Biochemist: The target is a peroxiredoxin of the Ohr subfamily, from Lactobacillales, and the binder is an antibody Fv.

Target: MDLFQNKALYHTEIVNADGLPGQVYVDEPHGLRLPVSSPLDSQAVGTNPEQLIGMALATCLNATIQAEEDRRGIPHQSQVRVVVELSKGSQGFEFFVDGQIMLPHLEQNQAEEFLKIAERRCPVSKLLAGSPNVKIRLVSPSN

Starting design: VH: EVQLVESGGGLVQPGGSLRLSCAASGYTDDDLTFHWVRQAPGKGLEWIGGIDLVLNRTIFSPKFKGRFTISADTSKNTAYLQMNSLRAEDTAVYYCARLDDTNVLAYWGQGTLVTVSS VL: DIQMTQSPSSLSASVGDRVTITCRASSSIDGYRVHWYQQKPGKAPKLLIYSASNLDSGVPSRFSGSRSGTDFTLTISSLQPEDFATYYCQQLTYPTTFGQGTKVEIK

Co-folded model of the target and the binder:
């Protein structure tokens, strides 16, 4: 299967040779390198798959929304919070992801349309589509 | 594939009015924005304004405020440019254009010619 | 409002020549907002380079874009017969503006 067609706009390679604990890194000179450790080890300080997934979704969703604000000539005021939980279910460990989008500068009907567009355009959201463990929703601003 | 077709151009007297249409088809993106750009004979490109149907907003170049209005009909996926009090310097080819996913005017119609002459 | 000053306004060149066109923004602008278009007579503009340096799909590799501060450059490394056209830069903020255009003509 040729999953990667023709002209890629961006290419990166990520390596973990250690599992947990250890490191994960971008495989290039001076590439980002992060210590990793089990989220179940209360003494460990590395990042983990839960945090990495949460960071990817939060960044991609808010960048997608920022692009929508920009194409419409309004200032960027959105915020995204992603909650990721590890739980043990009937089929072993599973992640649960709650993507929370705050659009304080939009009326409710407009915000709902932005949510639909963001889910449709965000590459990370599309990658996660079809999982019953992932929910992306609007939230009200907290003061 | 997205296609944009302008219509409504023609010959008009100074002081007259015209309404141009931009019909979009082959639509695969819910962005719902339209932009109008004109080009006088032998001259460069000039942005007139745009409309965003999600926020129900129009944004105009300062040069065109008061004489031109932009509207749209979501049910027909069509935008309109209403031009009033036309002058000879408004003679141009009028294009509609739309943004792609990278926020670039990647989709253009073929243009419609407006000639303002006595 | 940001103005784009494009130069030269026209140039004559032969097939195989290297061609360079520049646009200067009147104030600081992010490179991802600057784009280049090619327009042939009687046709609509066609996107060529987006976000200063990225070639649109199907654009030959002889085209390239670069940025230095507020100066943006379009380069054609070896001019081909189909490249004789007018080229425009654009800054896409609101209000968006285009450069005045550069007509590339056969010598």
């Amino acid at each position: 299967m040729d999953l990667f067609q023709n002209k890629a706009l961006y290419h990166t390679e990520i390596v973990n040779a250690d599992g947990l604990p250890g490191q994960v890194y971008v495989d290039e000179p001076h590439g980002l390198r992060l210590p990793v450790s089990s989220p179940l080890d209360s003494q460990a300080v590395g990042t983990n798959p839960e945090q990495l997934i949460g960071m990817a979704l939060a960044t991609c969703l808010n960048a997608t929304i920022q692009a929508e604000e920009d194409r419409r000539g309004i200032p960027h005021q959105s915020q995204v919070r992603v909650v990721v939980e590890l739980s043990k279910g009937s089929q072993g460990f599973e992640f649960f992801v709650d993507g929370q989008i705050m659009l304080p500068h939009l009326e409710q009907n407009q915000a709902e349309e932005f949510l639909k567009i963001a889910e449709r355009r965000c590459p990370v959201s599309k990658l996660l589509a079809g999982s019953p463990n992932v929910k992306i929703r609007l939230v009200s601003p907290s003061n | 594939e997205v296609q944009l077709v302008e219509s409504g151009g023609g010959l008009v007297q100074p002081g007259g009015s015209l309404r141009l249409s931009c019909a979009a088809s082959g639509y695969t993106d819910d962005d719902l924005t339209f932009h109008w750009v004109r080009q006088a004979p032998g001259k460069g490109l000039e942005w007139i304004g745009g409309i965003d149907l999600v926020l129900n907003r129009t944004i105009f170049s300062p040069k065109f405020k008061g004489r031109f209005t932009i509207s749209a009909d979501t049910s027909k996926n069509t935008a309109y440019l209403q031009m009033n009090s036309l002058r000879a310097e408004d003679t141009a080819v009028y294009y509609c254009a739309r943004l792609d996913d990278t926020n670039v005017l990647a989709y253009w119609g073929q243009g419609t010619l407006v000639t303002v002459s006595s | 409002d940001i103005q784009m000053t494009q130069s030269p306004s026209s140039l004559s060149a032969s097939v195989g020549d290297r061609v360079t066109i520049t646009c200067r923004a009147s104030s600081s602008i992010d490179g991802y907002r600057v784009h280049w278009y090619q327009q042939k007579p009687g046709k609509a503009p066609k996107l060529l380079i987006y976000s200063a340096s990225n070639l649109d799909s199907g654009v030959p590799s002889r085209f390239s874009g670069s940025r230095s501060g507020t100066d943006f450059t379009l380069t054609i490394s070896s001019l081909q017969p189909e490249d004789f056209a007018t080229y425009y830069c654009q800054q896409l903020t609101y209000p968006t503006t285009f450069g005045q255009g550069t007509k590339v003509e056969i010598k």

How does it sit?

Structural biologist: The structures, like the changes in binding, come from computational prediction rather than experiment. I number each chain sequentially; HC and LC mark the antibody's heavy and light chains, and unmarked residues are the target's. The Fv covers two helices and a loop. HC Asp29, Asp30, Asp31, Asp52 and Asp101 pair with a basic patch of Arg71, Arg72, Arg120 and Arg121, while LC Arg33 pairs with Asp70. This is our initial reference.

Biochemist: Take HC Thr33→Ile with LC Pro95→Arg. Neither original residue has a steady contact.

Structural biologist: Computed binding goes down. The mutant has no reliable pose, so contacts cannot tell us why.

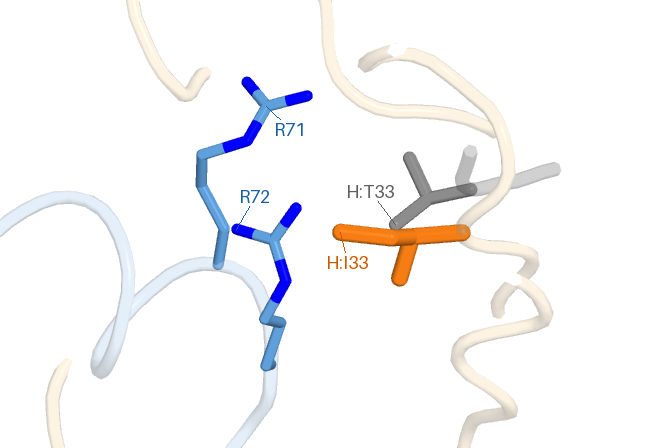
HC Thr33→Ile near Arg71 and Arg72, with the old side chain gray, the new orange and target residues blue. Dashes in these pictures mark polar contacts in a single prediction; only those that persist from model to model count as bonds in the text.

Biochemist: What about HC Thr33→Ile with LC Tyr94→Gly? The tyrosine lies against Arg71 and Gly73 and hydrogen-bonds to Arg71's backbone.

Structural biologist: The predicted effect is negative, and the docking is uncertain. Losing the ring's contacts may contribute.

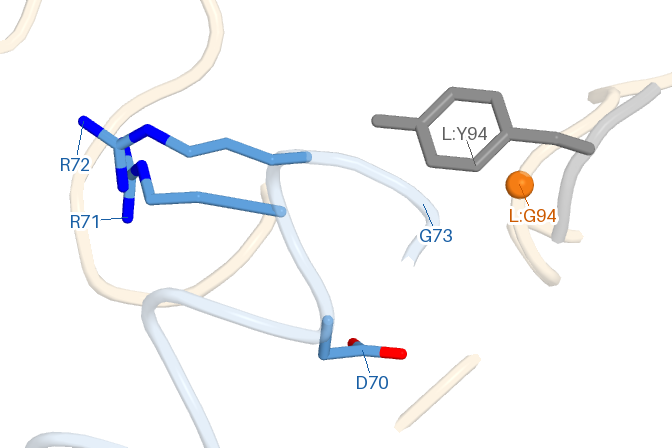
LC Tyr94→Gly, overlaid on the reference pose, near Asp70, Arg71, Arg72 and Gly73.

Biochemist: And LC Tyr94→Gly with HC Asn103→Val? That asparagine rests on Arg71 and hydrogen-bonds to it and to Ala67's backbone.

Structural biologist: This is predicted to impair binding greatly, with no dependable pose. Valine's side chain cannot hydrogen-bond, so Arg71 probably loses two partners at once.

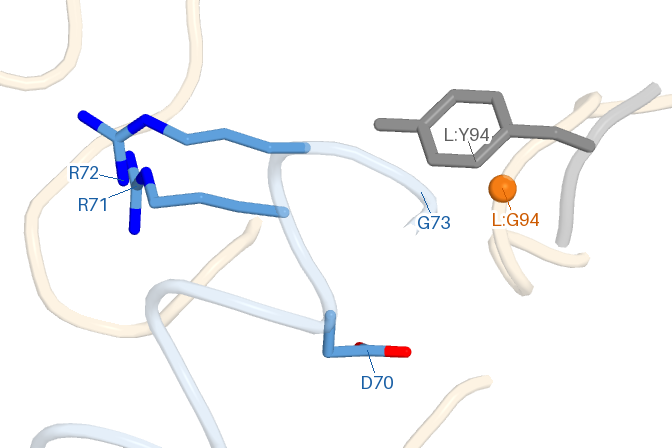
LC Tyr94→Gly, placed on the reference pose, beside Asp70 through Gly73.

Biochemist: Suppose we combine HC Asp30→Ser, HC Asp31→Trp, HC Asn103→Tyr and LC Arg33→Lys. Besides the asparagine's bonds, that involves salt bridges from HC Asp30 to Arg120, HC Asp31 to Arg71, Arg72 and Arg121, and LC Arg33 to Asp70.

Structural biologist: Computed binding goes down sharply. No clear pose emerges, but removing two acids facing arginines is a plausible cause.

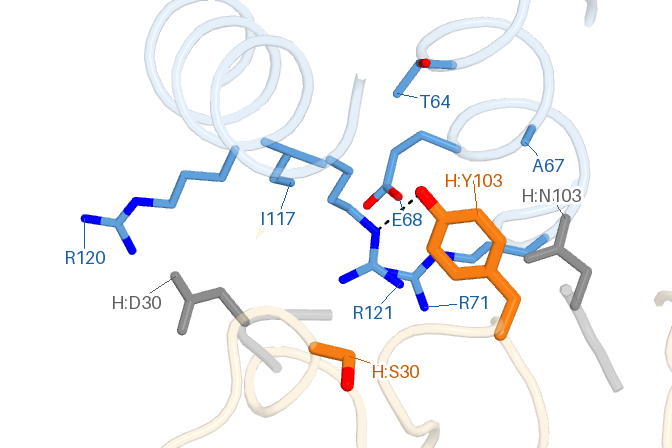
HC Asn103→Tyr and HC Asp30→Ser, with Ala67, Arg71, Arg120 and Arg121.

Biochemist: How about LC Leu92→Ser and LC Thr93→Arg, where neither original holds a contact?

Structural biologist: The predicted effect is positive, making this the reference. Neither new residue touches the target steadily, though HC Arg57 gains a hydrogen bond to Gly73's backbone. Any benefit seems indirect.

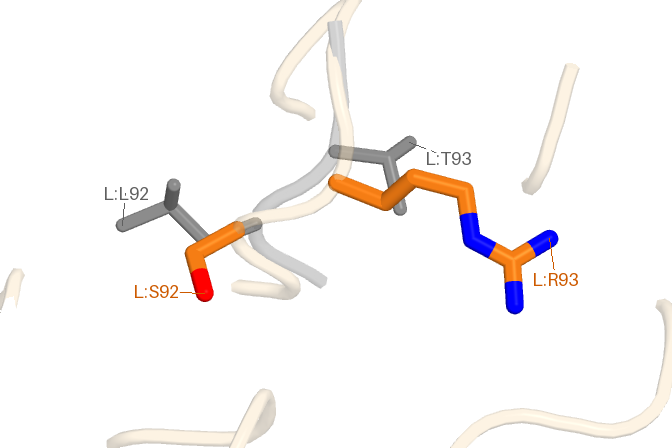
LC Leu92→Ser and LC Thr93→Arg, with no target residue close enough to draw.

Biochemist: HC Ile59 only grazes Arg72 and Gly73. What does HC Ile59→Tyr do?

Structural biologist: It is predicted to impair binding severely, leaving the pose unresolved. Perhaps the ring is too bulky beside that loop.

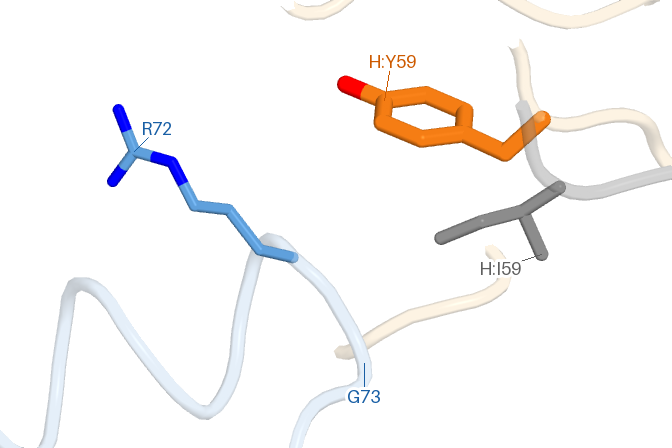
HC Ile59→Tyr beside Arg72 and Gly73.

Biochemist: Now HC Thr33→Ile, HC Arg57→Leu, HC Ile59→Val and LC Tyr94→Gly. The threonine brushes Arg71, and the arginine lies on Ile74 and bonds to the backbone of Arg72 and Gly73. The other two sit as described.

Structural biologist: Computed binding goes up, and this becomes the reference. The pose shifts: HC Ile33 packs against Arg71 and Arg72, HC Leu57 against Leu106 and Gln110, and HC Val59 against Ile74. LC Gly94's backbone bonds to Asp70, HC His35 bonds to Arg71's backbone, and HC Trp47 meets Gly73. HC Thr33→Ile and LC Tyr94→Gly were unfavorable as a pair earlier, so their value apparently depends on context. Nonpolar packing and the room left by the ring may together allow the new seating.

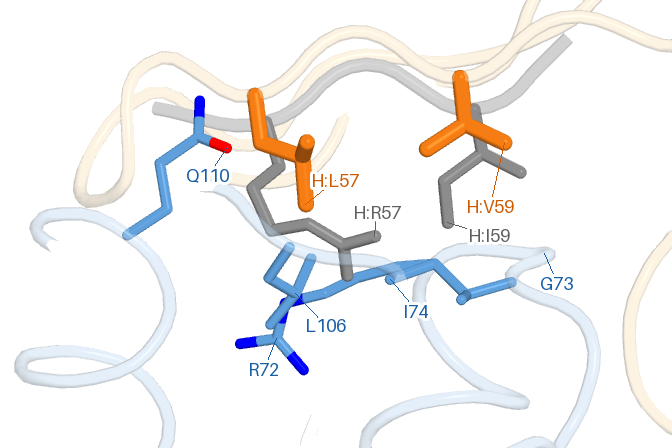
HC Arg57→Leu and HC Ile59→Val, the old binder overlaid on the new pose, with Ile74, Leu106 and Gln110.

Biochemist: LC Pro95 now rests on Gly73 and Pro75. What about LC Pro95→Arg alone?

Structural biologist: Computed binding is essentially unchanged, so the reference stays. Arginine keeps the Pro75 contact, which may be enough.

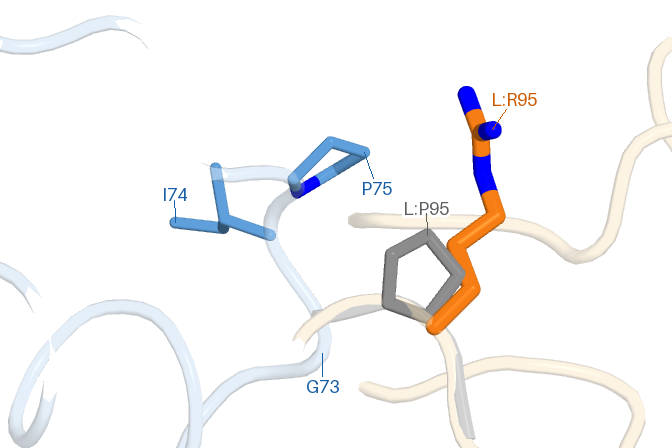
LC Pro95→Arg near Gly73, Ile74 and Pro75.

Biochemist: And HC Asp52→Asn? The aspartate leans on Arg72 and forms a salt bridge with it.

Structural biologist: The predicted effect is strongly negative, with no trustworthy pose. Asparagine is nearly the same shape but neutral, which points to the charge as what matters.

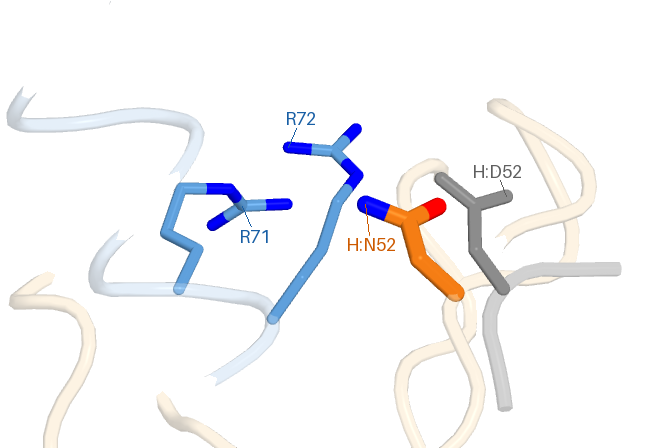
HC Asp52→Asn, overlaid on the reference pose, with Arg71 and Arg72.

Biochemist: HC Leu99 packs against Arg71. What happens with HC Leu99→Tyr?

Structural biologist: It is predicted to improve binding and is carried forward as the reference. Tyrosine also lies on Arg71, while HC Asp100's backbone gains a hydrogen bond to Arg71 and HC Asn103 one to Ala67's backbone. An aromatic face suits arginine's flat cation and may steady the surrounding loop.

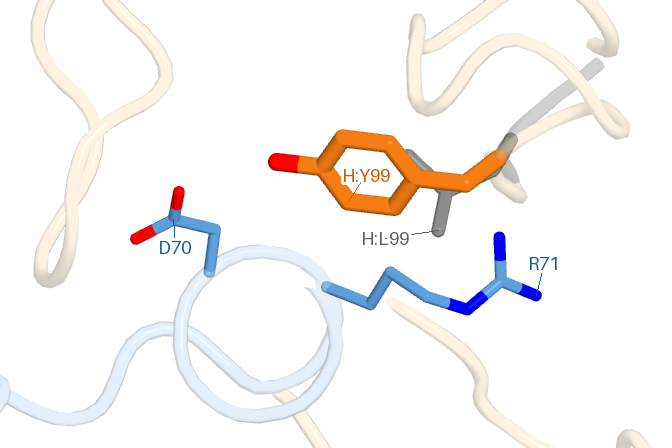
HC Leu99→Tyr beside Asp70 and Arg71.

Biochemist: Consider HC Asp31→Arg, HC Val54→Ile, LC Arg33→Tyr and LC Gly94→Pro. The aspartate pairs with Arg71, the valine skims Glu113, and both LC residues bond to Asp70.

Structural biologist: Computed binding goes down. HC Arg31 pairs with Glu68 but sits near the like charges of Arg71 and Arg121. HC Ile54 and LC Pro94 add packing, yet both of those bonds to Asp70 vanish. The polar losses probably outweigh the gains.

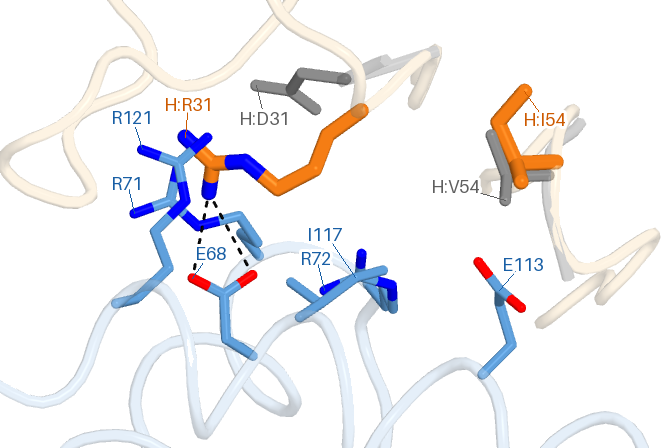
HC Asp31→Arg and HC Val54→Ile, with Glu68, Arg71, Glu113 and Arg121.

Biochemist: What of HC Asp30→Tyr, HC Asp31→Asn, HC Leu55→Val and LC Pro95→Leu? The acids pair with Arg120 and Arg71, the leucine touches Arg72, Gln110, Glu113 and Phe114, and the proline touches Gly73 and Pro75.

Structural biologist: The predicted effect is negative. Both salt bridges go, though HC Tyr30 finds Arg121. HC Val55 reaches only Gln110 and Phe114, LC Leu95 hardly touches, and LC Arg93 loses a salt bridge it has been making to Asp70. Any of these could contribute.

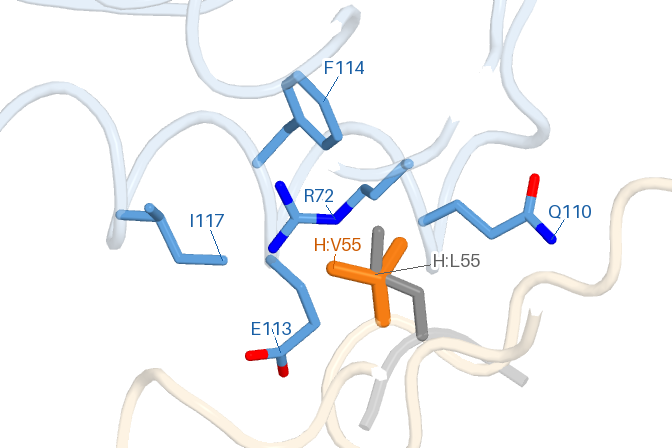
HC Leu55→Val with Arg72, Gln110, Glu113 and Phe114.

Biochemist: In the reference, LC Arg93 both pairs with Asp70 and rests on Gln66. How does LC Arg93→His fare with LC Pro95→Ser, at the proline facing Gly73 and Pro75?

Structural biologist: They are predicted to impair binding. Both new residues barely reach the target, and HC Asn103 loses its hydrogen bond to Arg71. Histidine, shorter and mostly neutral, is probably a poor partner for Asp70.

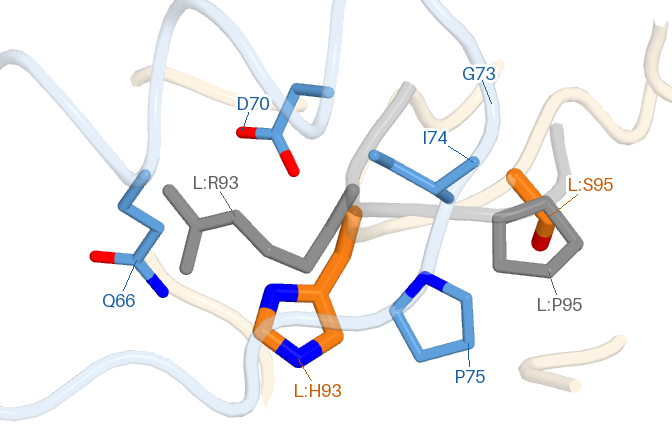
LC Arg93→His and LC Pro95→Ser, with Gln66, Asp70, Gly73 and Pro75.

Biochemist: Take HC Leu55→Phe, LC Arg33→Tyr, LC Ser92→His and LC Gly94→Tyr. The leucine sits between Arg72 and the Phe114 helix; the arginine and glycine bond to Asp70, which the serine just brushes.

Structural biologist: Down goes computed binding, by a wide margin. The rings all find contacts, including HC Phe55 with Ile117 and LC Tyr94 with Gly73 through Pro75. But both bonds to Asp70 disappear, as do those from HC Asp100 and HC Asn103 to Arg71. The added bulk may disturb this polar network.

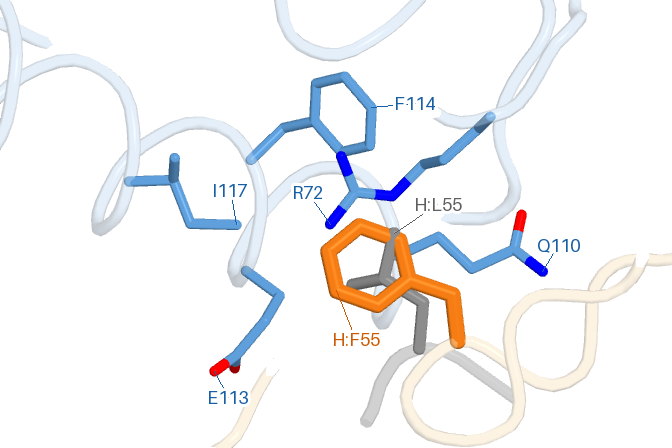
HC Leu55→Phe with Arg72, Glu113, Phe114 and Ile117.

Biochemist: And HC Leu57→Glu, HC Tyr99→Gly, HC Asp100→Glu and LC Gly94→Arg? The leucine now lies on Ile74, the tyrosine and aspartate engage Arg71, and the glycine bonds to Asp70.

Structural biologist: The predicted effect is heavily negative, without a settled pose. Stripping the ring from Arg71 and putting a charge beside Ile74 are both suspects.

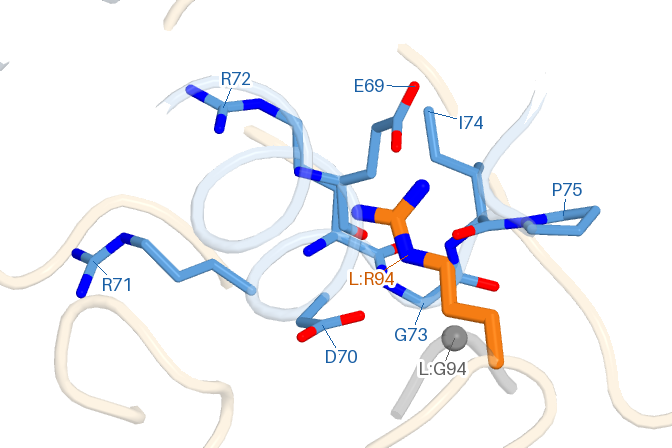
LC Gly94→Arg, overlaid on the reference pose, near Asp70, Gly73, Ile74 and Pro75.

Biochemist: What about HC Asp30→Glu with LC Ser92→Asp? The originals pair with Arg120 and graze Asp70, respectively.

Structural biologist: The pair is predicted to impair binding. Glutamate keeps the charge but loses the salt bridge, suggesting length matters. LC Asp92 only grazes Asp70, though it might repel it, and the hydrogen bonds from HC Asp100 to Arg71 and HC Asn103 to Ala67 are lost.

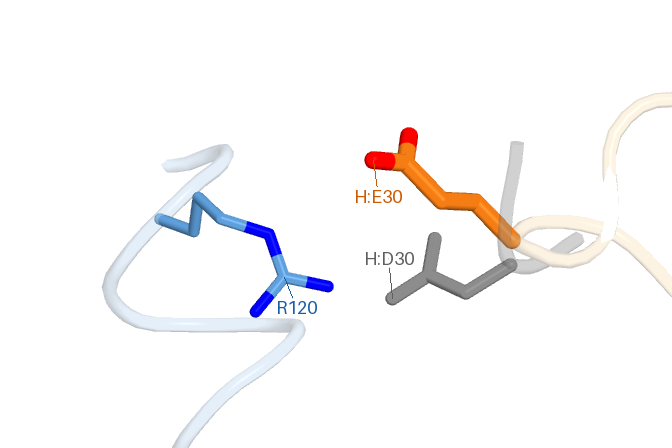
HC Asp30→Glu beside Arg120.

Biochemist: Which design comes out best?

Structural biologist: The one carrying HC Ile33, Leu57, Val59 and Tyr99, with LC Ser92, Arg93 and Gly94. Its computed binding is far above the start's, though the modelled interface is only moderately certain.

Its sequence: VH: EVQLVESGGGLVQPGGSLRLSCAASGYTDDDLIFHWVRQAPGKGLEWIGGIDLVLNLTVFSPKFKGRFTISADTSKNTAYLQMNSLRAEDTAVYYCARYDDTNVLAYWGQGTLVTVSS VL: DIQMTQSPSSLSASVGDRVTITCRASSSIDGYRVHWYQQKPGKAPKLLIYSASNLDSGVPSRFSGSRSGTDFTLTISSLQPEDFATYYCQQSRGPTTFGQGTKVEIK

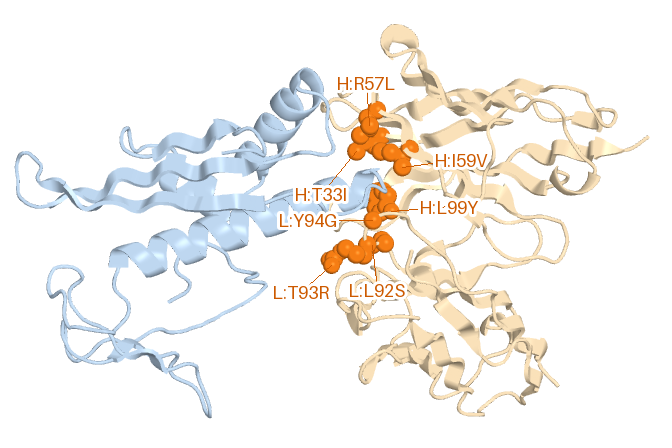
The final complex, target pale blue and binder pale orange, with side chains that differ from the start as orange spheres.

Biochemist: So what does this target want?

Structural biologist: The predictions favor surrounding Arg71 and Arg72, with an aromatic at HC 99, isoleucine at HC 33, and hydrogen bonds from HC His35, Asp100 and Asn103. They favor aspartate at HC 52 for Arg72 and, less directly shown, at HC 30 and 31 for Arg120 and Arg71. Moderate aliphatic side chains at HC 55, 57 and 59 suit Phe114 and Ile74. Asp70 is served by arginines at LC 33 and 93 and, in this pose, glycine's backbone at LC 94.

They disfavor neutralizing HC Asp52, putting tyrosine at HC 59, and trading salt bridges and hydrogen bonds for bulk. Only the preferences at HC 52 and 99 and against HC Tyr59 rest on single substitutions; the others come from combinations and modelled contacts.